# Fitting a minibinder to TabA

The target is the toxin-antitoxin biofilm protein TabA from Bacillota, or possibly one domain of it. Its binding site combines strands and loops, with aromatic and aliphatic side chains lying among charged ones. The binder has 68 residues and meets this surface with two helices.

Target sequence: MIRDKIENIGQYEGSHPLFRIAFAYLKNYQGAEVGKYHLDNGVFAMVQRYTAKQESECTWEAHKKYIDIQYIVSGQETICTAYENNLTITVPYNPEKDISFYEGEGTRQELNGGEFLILFPWDTHKPGIGEGNVEKIVVKIPY

Starting binder: NDEDEDDEFDNQYPDFMSRARSRYIRVVARASARGASEEEAEARANAAFNEMFDAFDRWMDGDEEGEQ

Backbone model:
Amino acid sequence: MIRDKIENIGQYEGSHPLFRIAFAYLKNYQGAEVGKYHLDNGVFAMVQRYTAKQESECTWEAHKKYIDIQYIVSGQETICTAYENNLTITVPYNPEKDISFYEGEGTRQELNGGEFLILFPWDTHKPGIGEGNVEKIVVKIPY
Amino acid sequence: NDEDEDDEFDNQYPDFMSRARSRYIRVVARASARGASEEEAEARANAAFNEMFDAFDRWMDGDEEGEQ
């Protein structure tokens, strides 16, 4: 798991061939409707707006086919993170939807606007925690 | 019709994921109570989950693609 500010993306663009596509989208984002936007090389972005929820209403999840870059455009969101082996699987991996669900405890990552997480397939996460409105972009990068 | 004007909130990512997980668990429980094997119960639950997720994907892709 990598956590940083959008200003520091230059430190990571060499870490994966497709990170340049993802960070170019995030850096140049000027607003879009909620929806899915296809980028180059199988990368896509999901623009999301929602009211964050109590932690008990949020769910641990992981993905095997994609790396997530979860970027907070505005607002505040807590995303809990944990290594997959520290959690108990509750819903087995679904290869058609690239998702599995878990329960357990992890580390709280309190993100403000301009901050991101890079979540690899082993970085199980519980997003959506907080008390206000959030605009978030999730960029999915083939793994 | 209880599925109309709340679709935008119902399709918010954290709420959608919570509902999708709950649907899976309920379908497994119902199928098991009817005597289904674990494998059959999971297959039914995955089918129900995939249907919800396909609807969410269509909503995220939106009618905007069709209107361009």
């Amino acid at each position: 798991m990598i956590r940083d500010k959008i200003e520091n993306i230059g430190q990571y663009e060499g870490s994966h061939p497709l990170f340049r596509i993802a960070f170019a989208y995030l850096k140049n984002y000027q607003g879009a409707e909620v929806g899915k936007y296809h980028l180059d090389n199988g990368v896509f972005a999901m623009v999301q707006r929602y009211t964050a929820k109590q932690e008990s209403e949020c769910t641990w999840e992981a993905h095997k086919k994609y790396i997530d870059i979860q970027y907070i455009v505005s607002g505040q969101e807590t995303i809990c993170t944990a290594y997959e082996n520290n959690l108990t699987i509750t819903v087995p991996y679904n290869p058609e939807k690239d998702i599995s669900f878990y329960e357990g405890e992890g580390t709280r990552q309190e993100l403000n606007g301009g901050e991101f997480l890079i979540l690899f397939p082993w970085d199980t996460h519980k997003p959506g925690i907080g008390e206000g409105n959030v605009e978030k972009i999730v960029v999915k990068i083939p793994y | 019709n209880d599925e109309d004007e709340d679709d935008e909130f119902d399709n918010q990512y954290p709420d959608f994921m919570s509902r999708a997980r709950s649907r899976y668990i309920r379908v497994v429980a119902r199928a098991s109570a009817r005597g289904a094997s674990e494998e059959e119960a999971e297959a039914r639950a995955n089918a129900a989950f995939n249907e919800m997720f396909d609807a969410f994907d269509r909503w995220m892709d939106g009618d905007e693609e069709g209107e361009q």

All structures and binding outcomes here come from computation, and none from measurement. Every change is made in the binder, and each mutant is compared with the baseline, the best design up to that point.

## 1. R21Q and M60Q

One would expect the R21Q/M60Q mutant to bind about as tightly as the baseline. In the first helix, Q21 still rests against target T59 and F101 and adds hydrogen bonds to T90 and the Y102 backbone. In the second, Q60 gives up methionine's contacts with target G35, K36 and M46. Gain and loss may cancel, and neither change is kept.

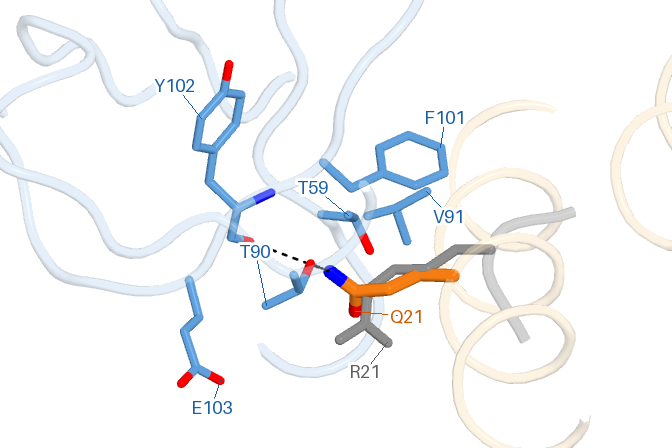
R21Q near target T59, T90, F101 and Y102, with the old side chain gray, the new one orange and target residues blue. The close-ups each come from a single predicted structure, whose polar contacts are dashed; only those that persist from model to model count as bonds in the text.

## 2. R21Q and F49L

The binder with R21Q and F49L is predicted to outbind the baseline. Q21 hydrogen-bonds to target T59, T90 and the Y102 backbone. In the second helix, F49 lay against target K97, I99 and F101, whereas leucine touches only N94. The smaller side chain may let the helices seat better, although neither change is tested alone. This mutant becomes the baseline.

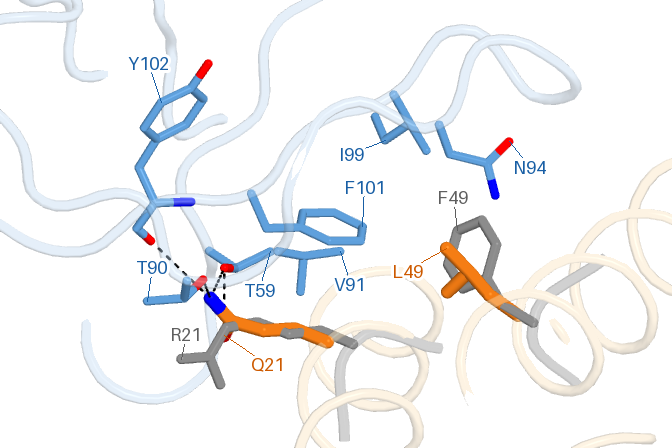
R21Q and F49L with target T59, T90, N94, I99 and F101.

## 3. N11Q and M17A

Provided N11Q and M17A are both present, the binder's predicted hold stays about the same. Loop position 11 makes no lasting contact either way. In the first helix, alanine only grazes target E61 and F101, which methionine packed against, so that packing appears dispensable here. The baseline stands.

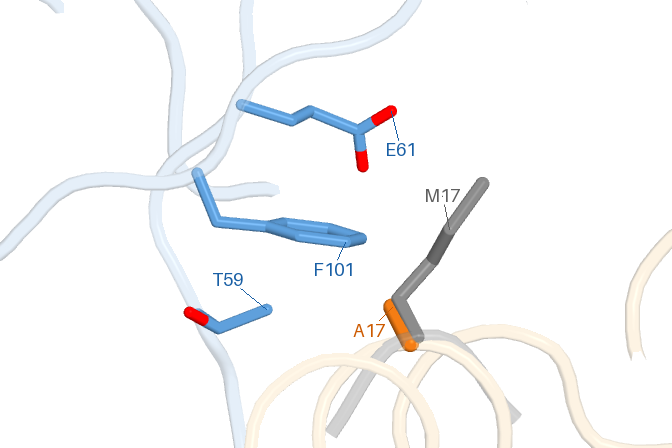
M17A facing target T59, E61 and F101.

## 4. Y13M and L49R

Introduce Y13M and L49R and what you get is a steep decline in predicted binding. In the first helix, Y13 packs against target Y50 and P127 and hydrogen-bonds to E61. Methionine, lacking both ring and hydroxyl, keeps only Y50. R49 still touches target N94 but brings a positive charge to a partly greasy surface. Either could be costly, and both are dropped.

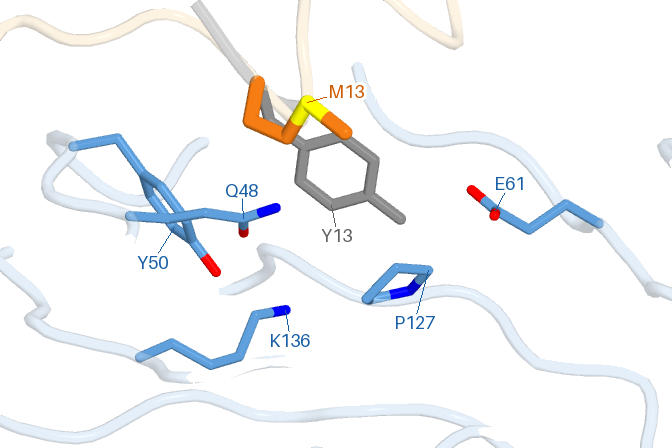
Y13M among target Q48, Y50, E61 and P127.

## 5. D15E, M17E and L49F

For binding to the target, the combination of D15E, M17E and L49F is computed to be strongly detrimental. Binder E15 approaches target E57, and binder E17 approaches target E61, so repulsion between like charges is a plausible cause. The restored F49 makes broad contact, including target V91, I99 and F101, without rescuing the mutant.

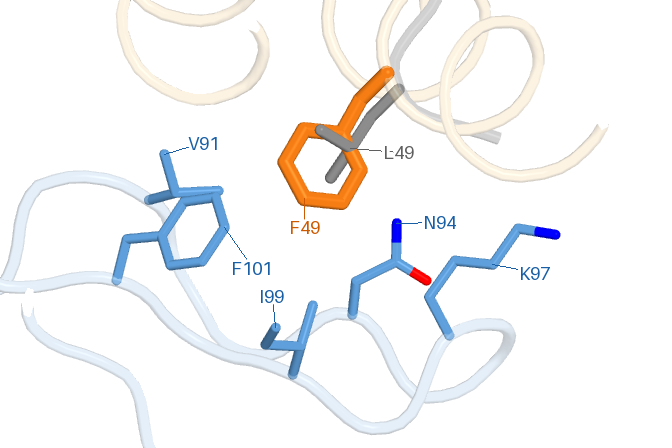
L49F beside target V91, N94, K97, I99 and F101.

## 6. M17A, Q21P and N46D

One would expect the M17A/Q21P/N46D mutant to bind much more weakly than the baseline. Proline touches target T59, V91 and F101 but loses glutamine's hydrogen bonds and may distort the first helix. In the second helix, D46 loses asparagine's hydrogen bond to target N94. Since M17A was tolerated earlier, these two are the likelier causes.

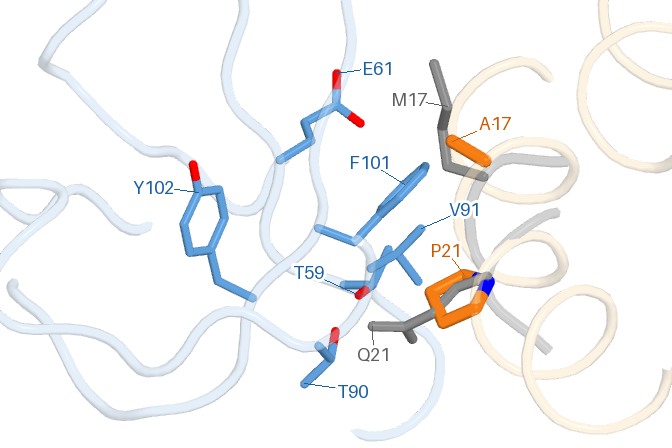
Q21P and M17A with target T59, E61, T90, V91 and F101.

## 7. M17F and D54N

The binder with M17F and D54N is predicted to underperform the baseline. F17 adds target I99 to methionine's contacts. In the second helix, neutral N54 reduces a salt bridge with target K97 to a hydrogen bond, although binder D57 now pairs with that lysine. The lost charge or the rigid ring could be responsible.

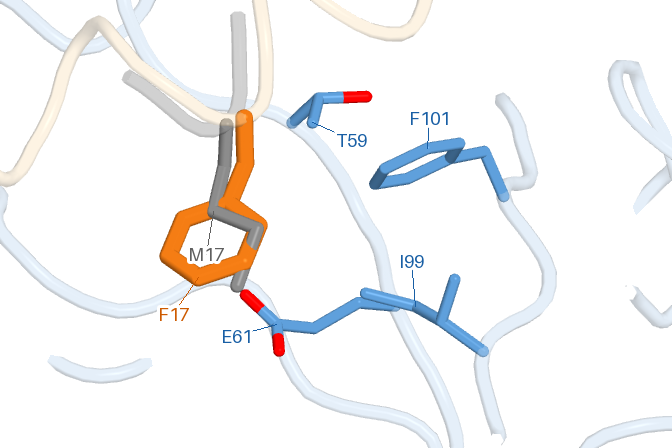
M17F against target T59, E61, I99 and F101.

## 8. Y24L, D54G and D57L

With Y24L, D54G and D57L present, the binder's hold is expected to loosen sharply. No reliable bound arrangement emerges, so the new contacts are unknown. The changes remove a first-helix ring that lay on target V91 and P92, along with the acids that paired with target K97 and K36. Glycine may also weaken the second helix.

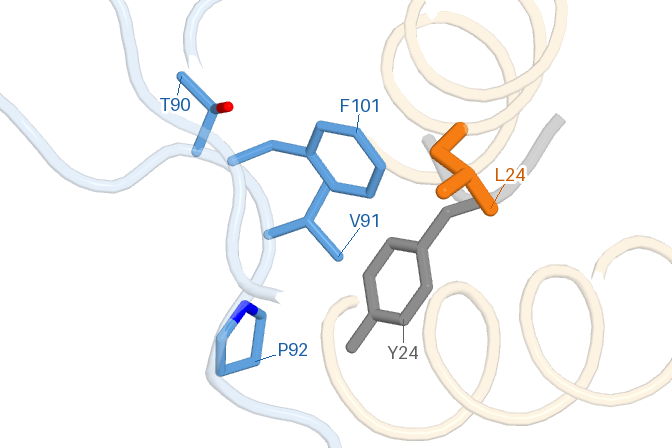
Y24L with target T90, V91, P92 and F101.

## 9. Y13L, I25K and N50F

Introduce Y13L, I25K and N50F and predicted binding falls a long way. L13 touches target Q48 and Y50 but cannot hydrogen-bond to E61. In the second helix, F50 lies against target E96 and K97 without asparagine's hydrogen bonds to N94 and E96. Position 25 stays peripheral, so replacing polar partners with hydrocarbon is the likelier problem.

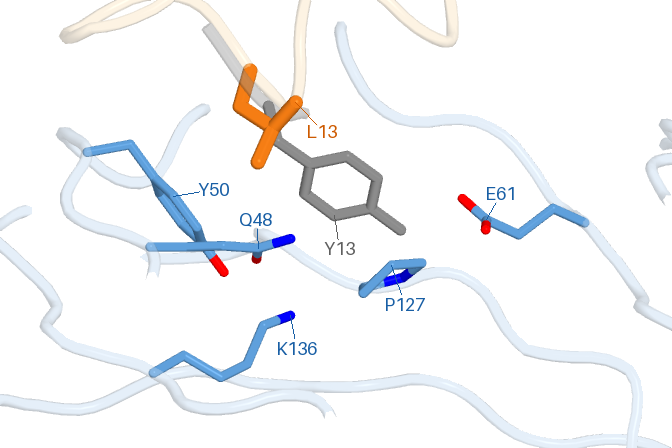
Y13L among target Q48, Y50, E61 and P127.

## 10. M17A and L49Y

For binding to the target, M17A with L49Y is modelled as highly detrimental. A17 again makes only glancing contact, while Y49 trades target N94 for V91. Binder Y13 also slips off target Y50 and P127, but it did so in mutant 3 without penalty. That earlier tolerance of M17A points toward the bulky tyrosine at 49.

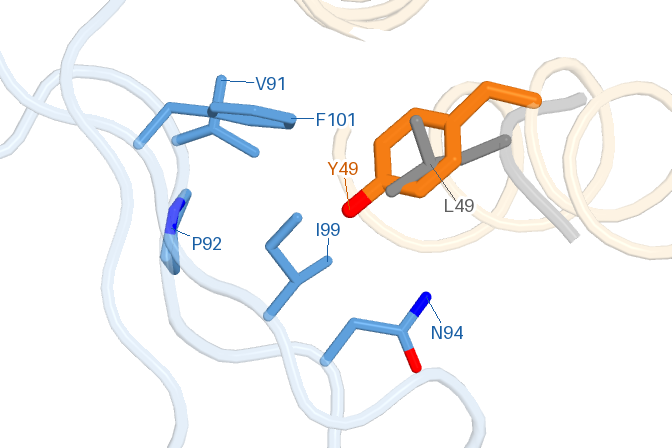
L49Y near target V91, P92, N94, I99 and F101.

## 11. Q21R and D61E

One would expect the Q21R/D61E mutant to bind about as tightly as the baseline. R21 keeps a hydrogen bond to target T90 and forms a salt bridge with E103. At the end of the second helix, the longer binder E61 pairs with target K36 and hydrogen-bonds to H38. Such exposed pairs may gain little over contact with water, and neither change is kept.

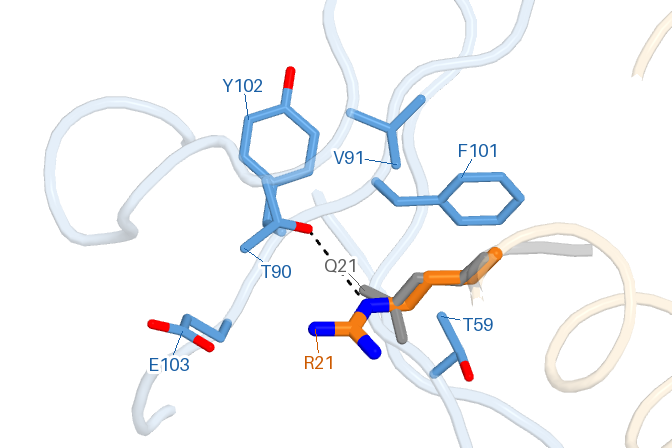
Q21R with target T59, T90, F101 and E103.

## 12. L49W and W59E

The binder with L49W and W59E is predicted to fall far short of the baseline. W49 adds contacts with target V91 and I99. Late in the second helix, glutamate abandons tryptophan's packing on target V34, and binder M60 shifts from target M46 to V34. Crowding at 49 and lost hydrophobic cover at 59 are both plausible causes.

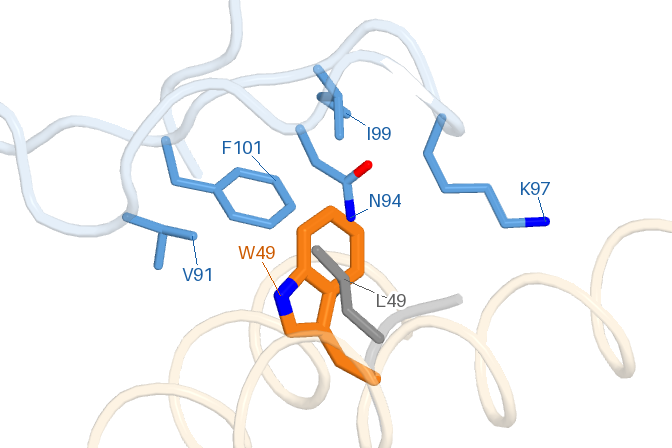
L49W beside target V91, N94, K97, I99 and F101.

## 13. Y13G, A20G and D57M

Provided Y13G, A20G and D57M are present together, the predicted hold loosens greatly. G13 forfeits tyrosine's packing and its hydrogen bond to target E61, and G20 scarcely reaches target F101. M57 touches target K36 but cannot form a salt bridge. The glycines may also destabilize the first helix.

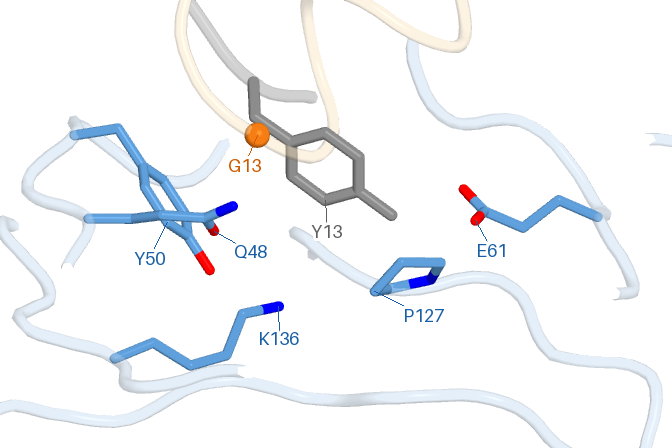
Y13G with target Q48, Y50, E61 and P127.

## 14. Q12G, Q21S and E38Q

Introduce Q12G, Q21S and E38Q and what you get is an improvement in predicted binding. S21 keeps contact with target F101 but sheds glutamine's hydrogen bonds. G12, in the loop, just brushes target Y50, and second-helix position 38 stays clear of the target. Binder Y13 now packs on target E61, and binder S18 hydrogen-bonds to the backbone of target E57. The helix may settle more comfortably, but the contacts do not clearly explain the gain. All three changes enter the baseline.

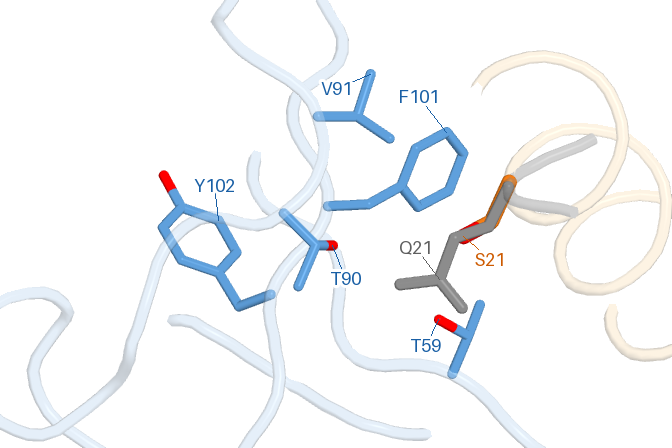
Q21S facing target T59, T90, V91, F101 and Y102.

## 15. Y13E and L49V

For binding to the target, Y13E with L49V is predicted to be detrimental. E13 loses tyrosine's packing on target Q48 and E61, and its acid is a poor substitute for a hydroxyl that bonded to E61. The shorter V49 no longer reaches target N94, and binder N46 loses its hydrogen bond there too. Neither change is kept.

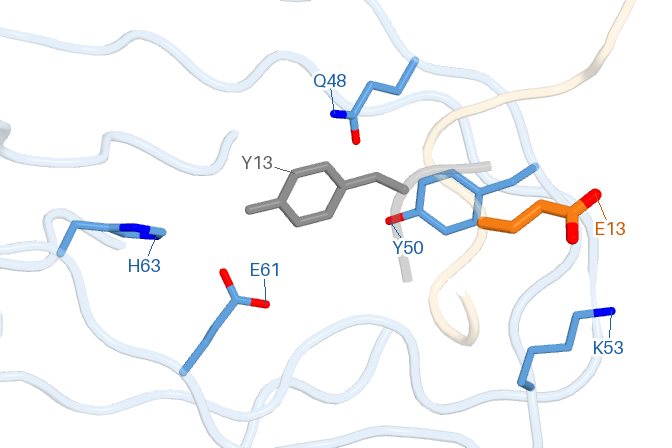
Y13E among target Q48, Y50, K53, E61 and H63.

## 16. N11Q and R30E

One would expect the N11Q/R30E mutant to bind about as well as the baseline. Q11 only skims target Y50 and K53, and first-helix position 30 makes no lasting contact with either charge. Both seem too peripheral to matter.

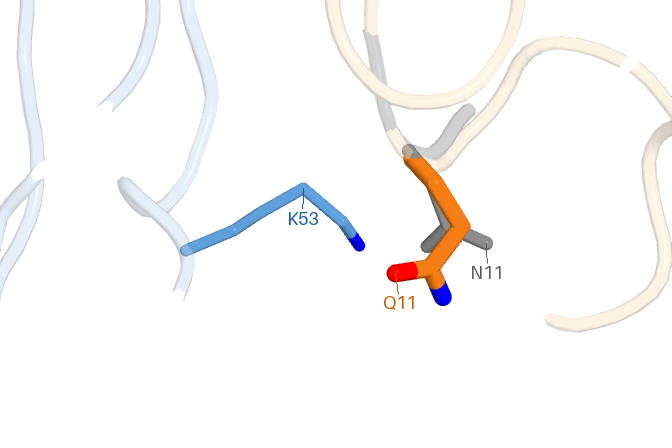
N11Q near target K53.

## The resulting design

Mutant 14 is the best overall, differing from the start by Q12G, R21S, E38Q and F49L. It is predicted to bind far better than the starting binder, with a confidently modelled interface.

Final binder: NDEDEDDEFDNGYPDFMSRASSRYIRVVARASARGASQEEAEARANAALNEMFDAFDRWMDGDEEGEQ

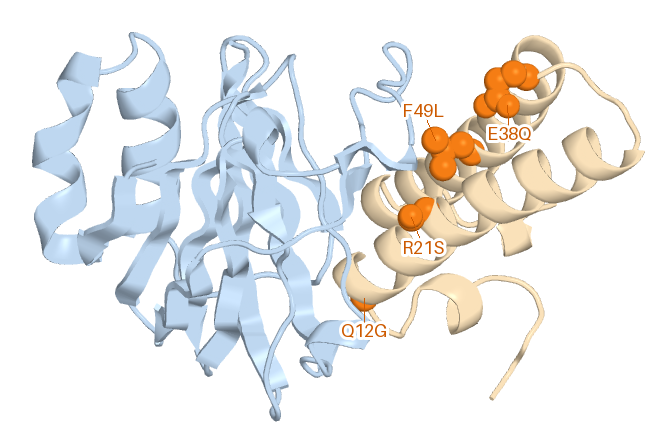
The final complex, with the target pale blue, the binder pale orange and side chains that differ from the start as orange spheres.

## What TabA favors

Because changes came in groups, these preferences are inferences. On the first helix, the predictions favor tyrosine at 13, offering a ring to target Q48 and E61 and a hydroxyl to E61; every mutant replacing it fares worse. They also favor keeping Y24 against target V91 and P92. Near target F101, methionine or alanine serves at 17, and a small serine suffices at 21.

On the second helix, the predictions favor a medium-sized leucine at 49, flanked by N46 and N50. Both asparagines hydrogen-bond to target N94, and N50 also reaches E96. An acid at 54 complements target K97, while W59 and M60 supply hydrophobic contact around target V34 and M46.

The predictions argue against acids facing target E57 and E61, proline or glycine within the contacting helices, bulky or charged side chains at 49, and hydrocarbon in place of polar partners. Extra contacts alone do not ensure tighter predicted binding.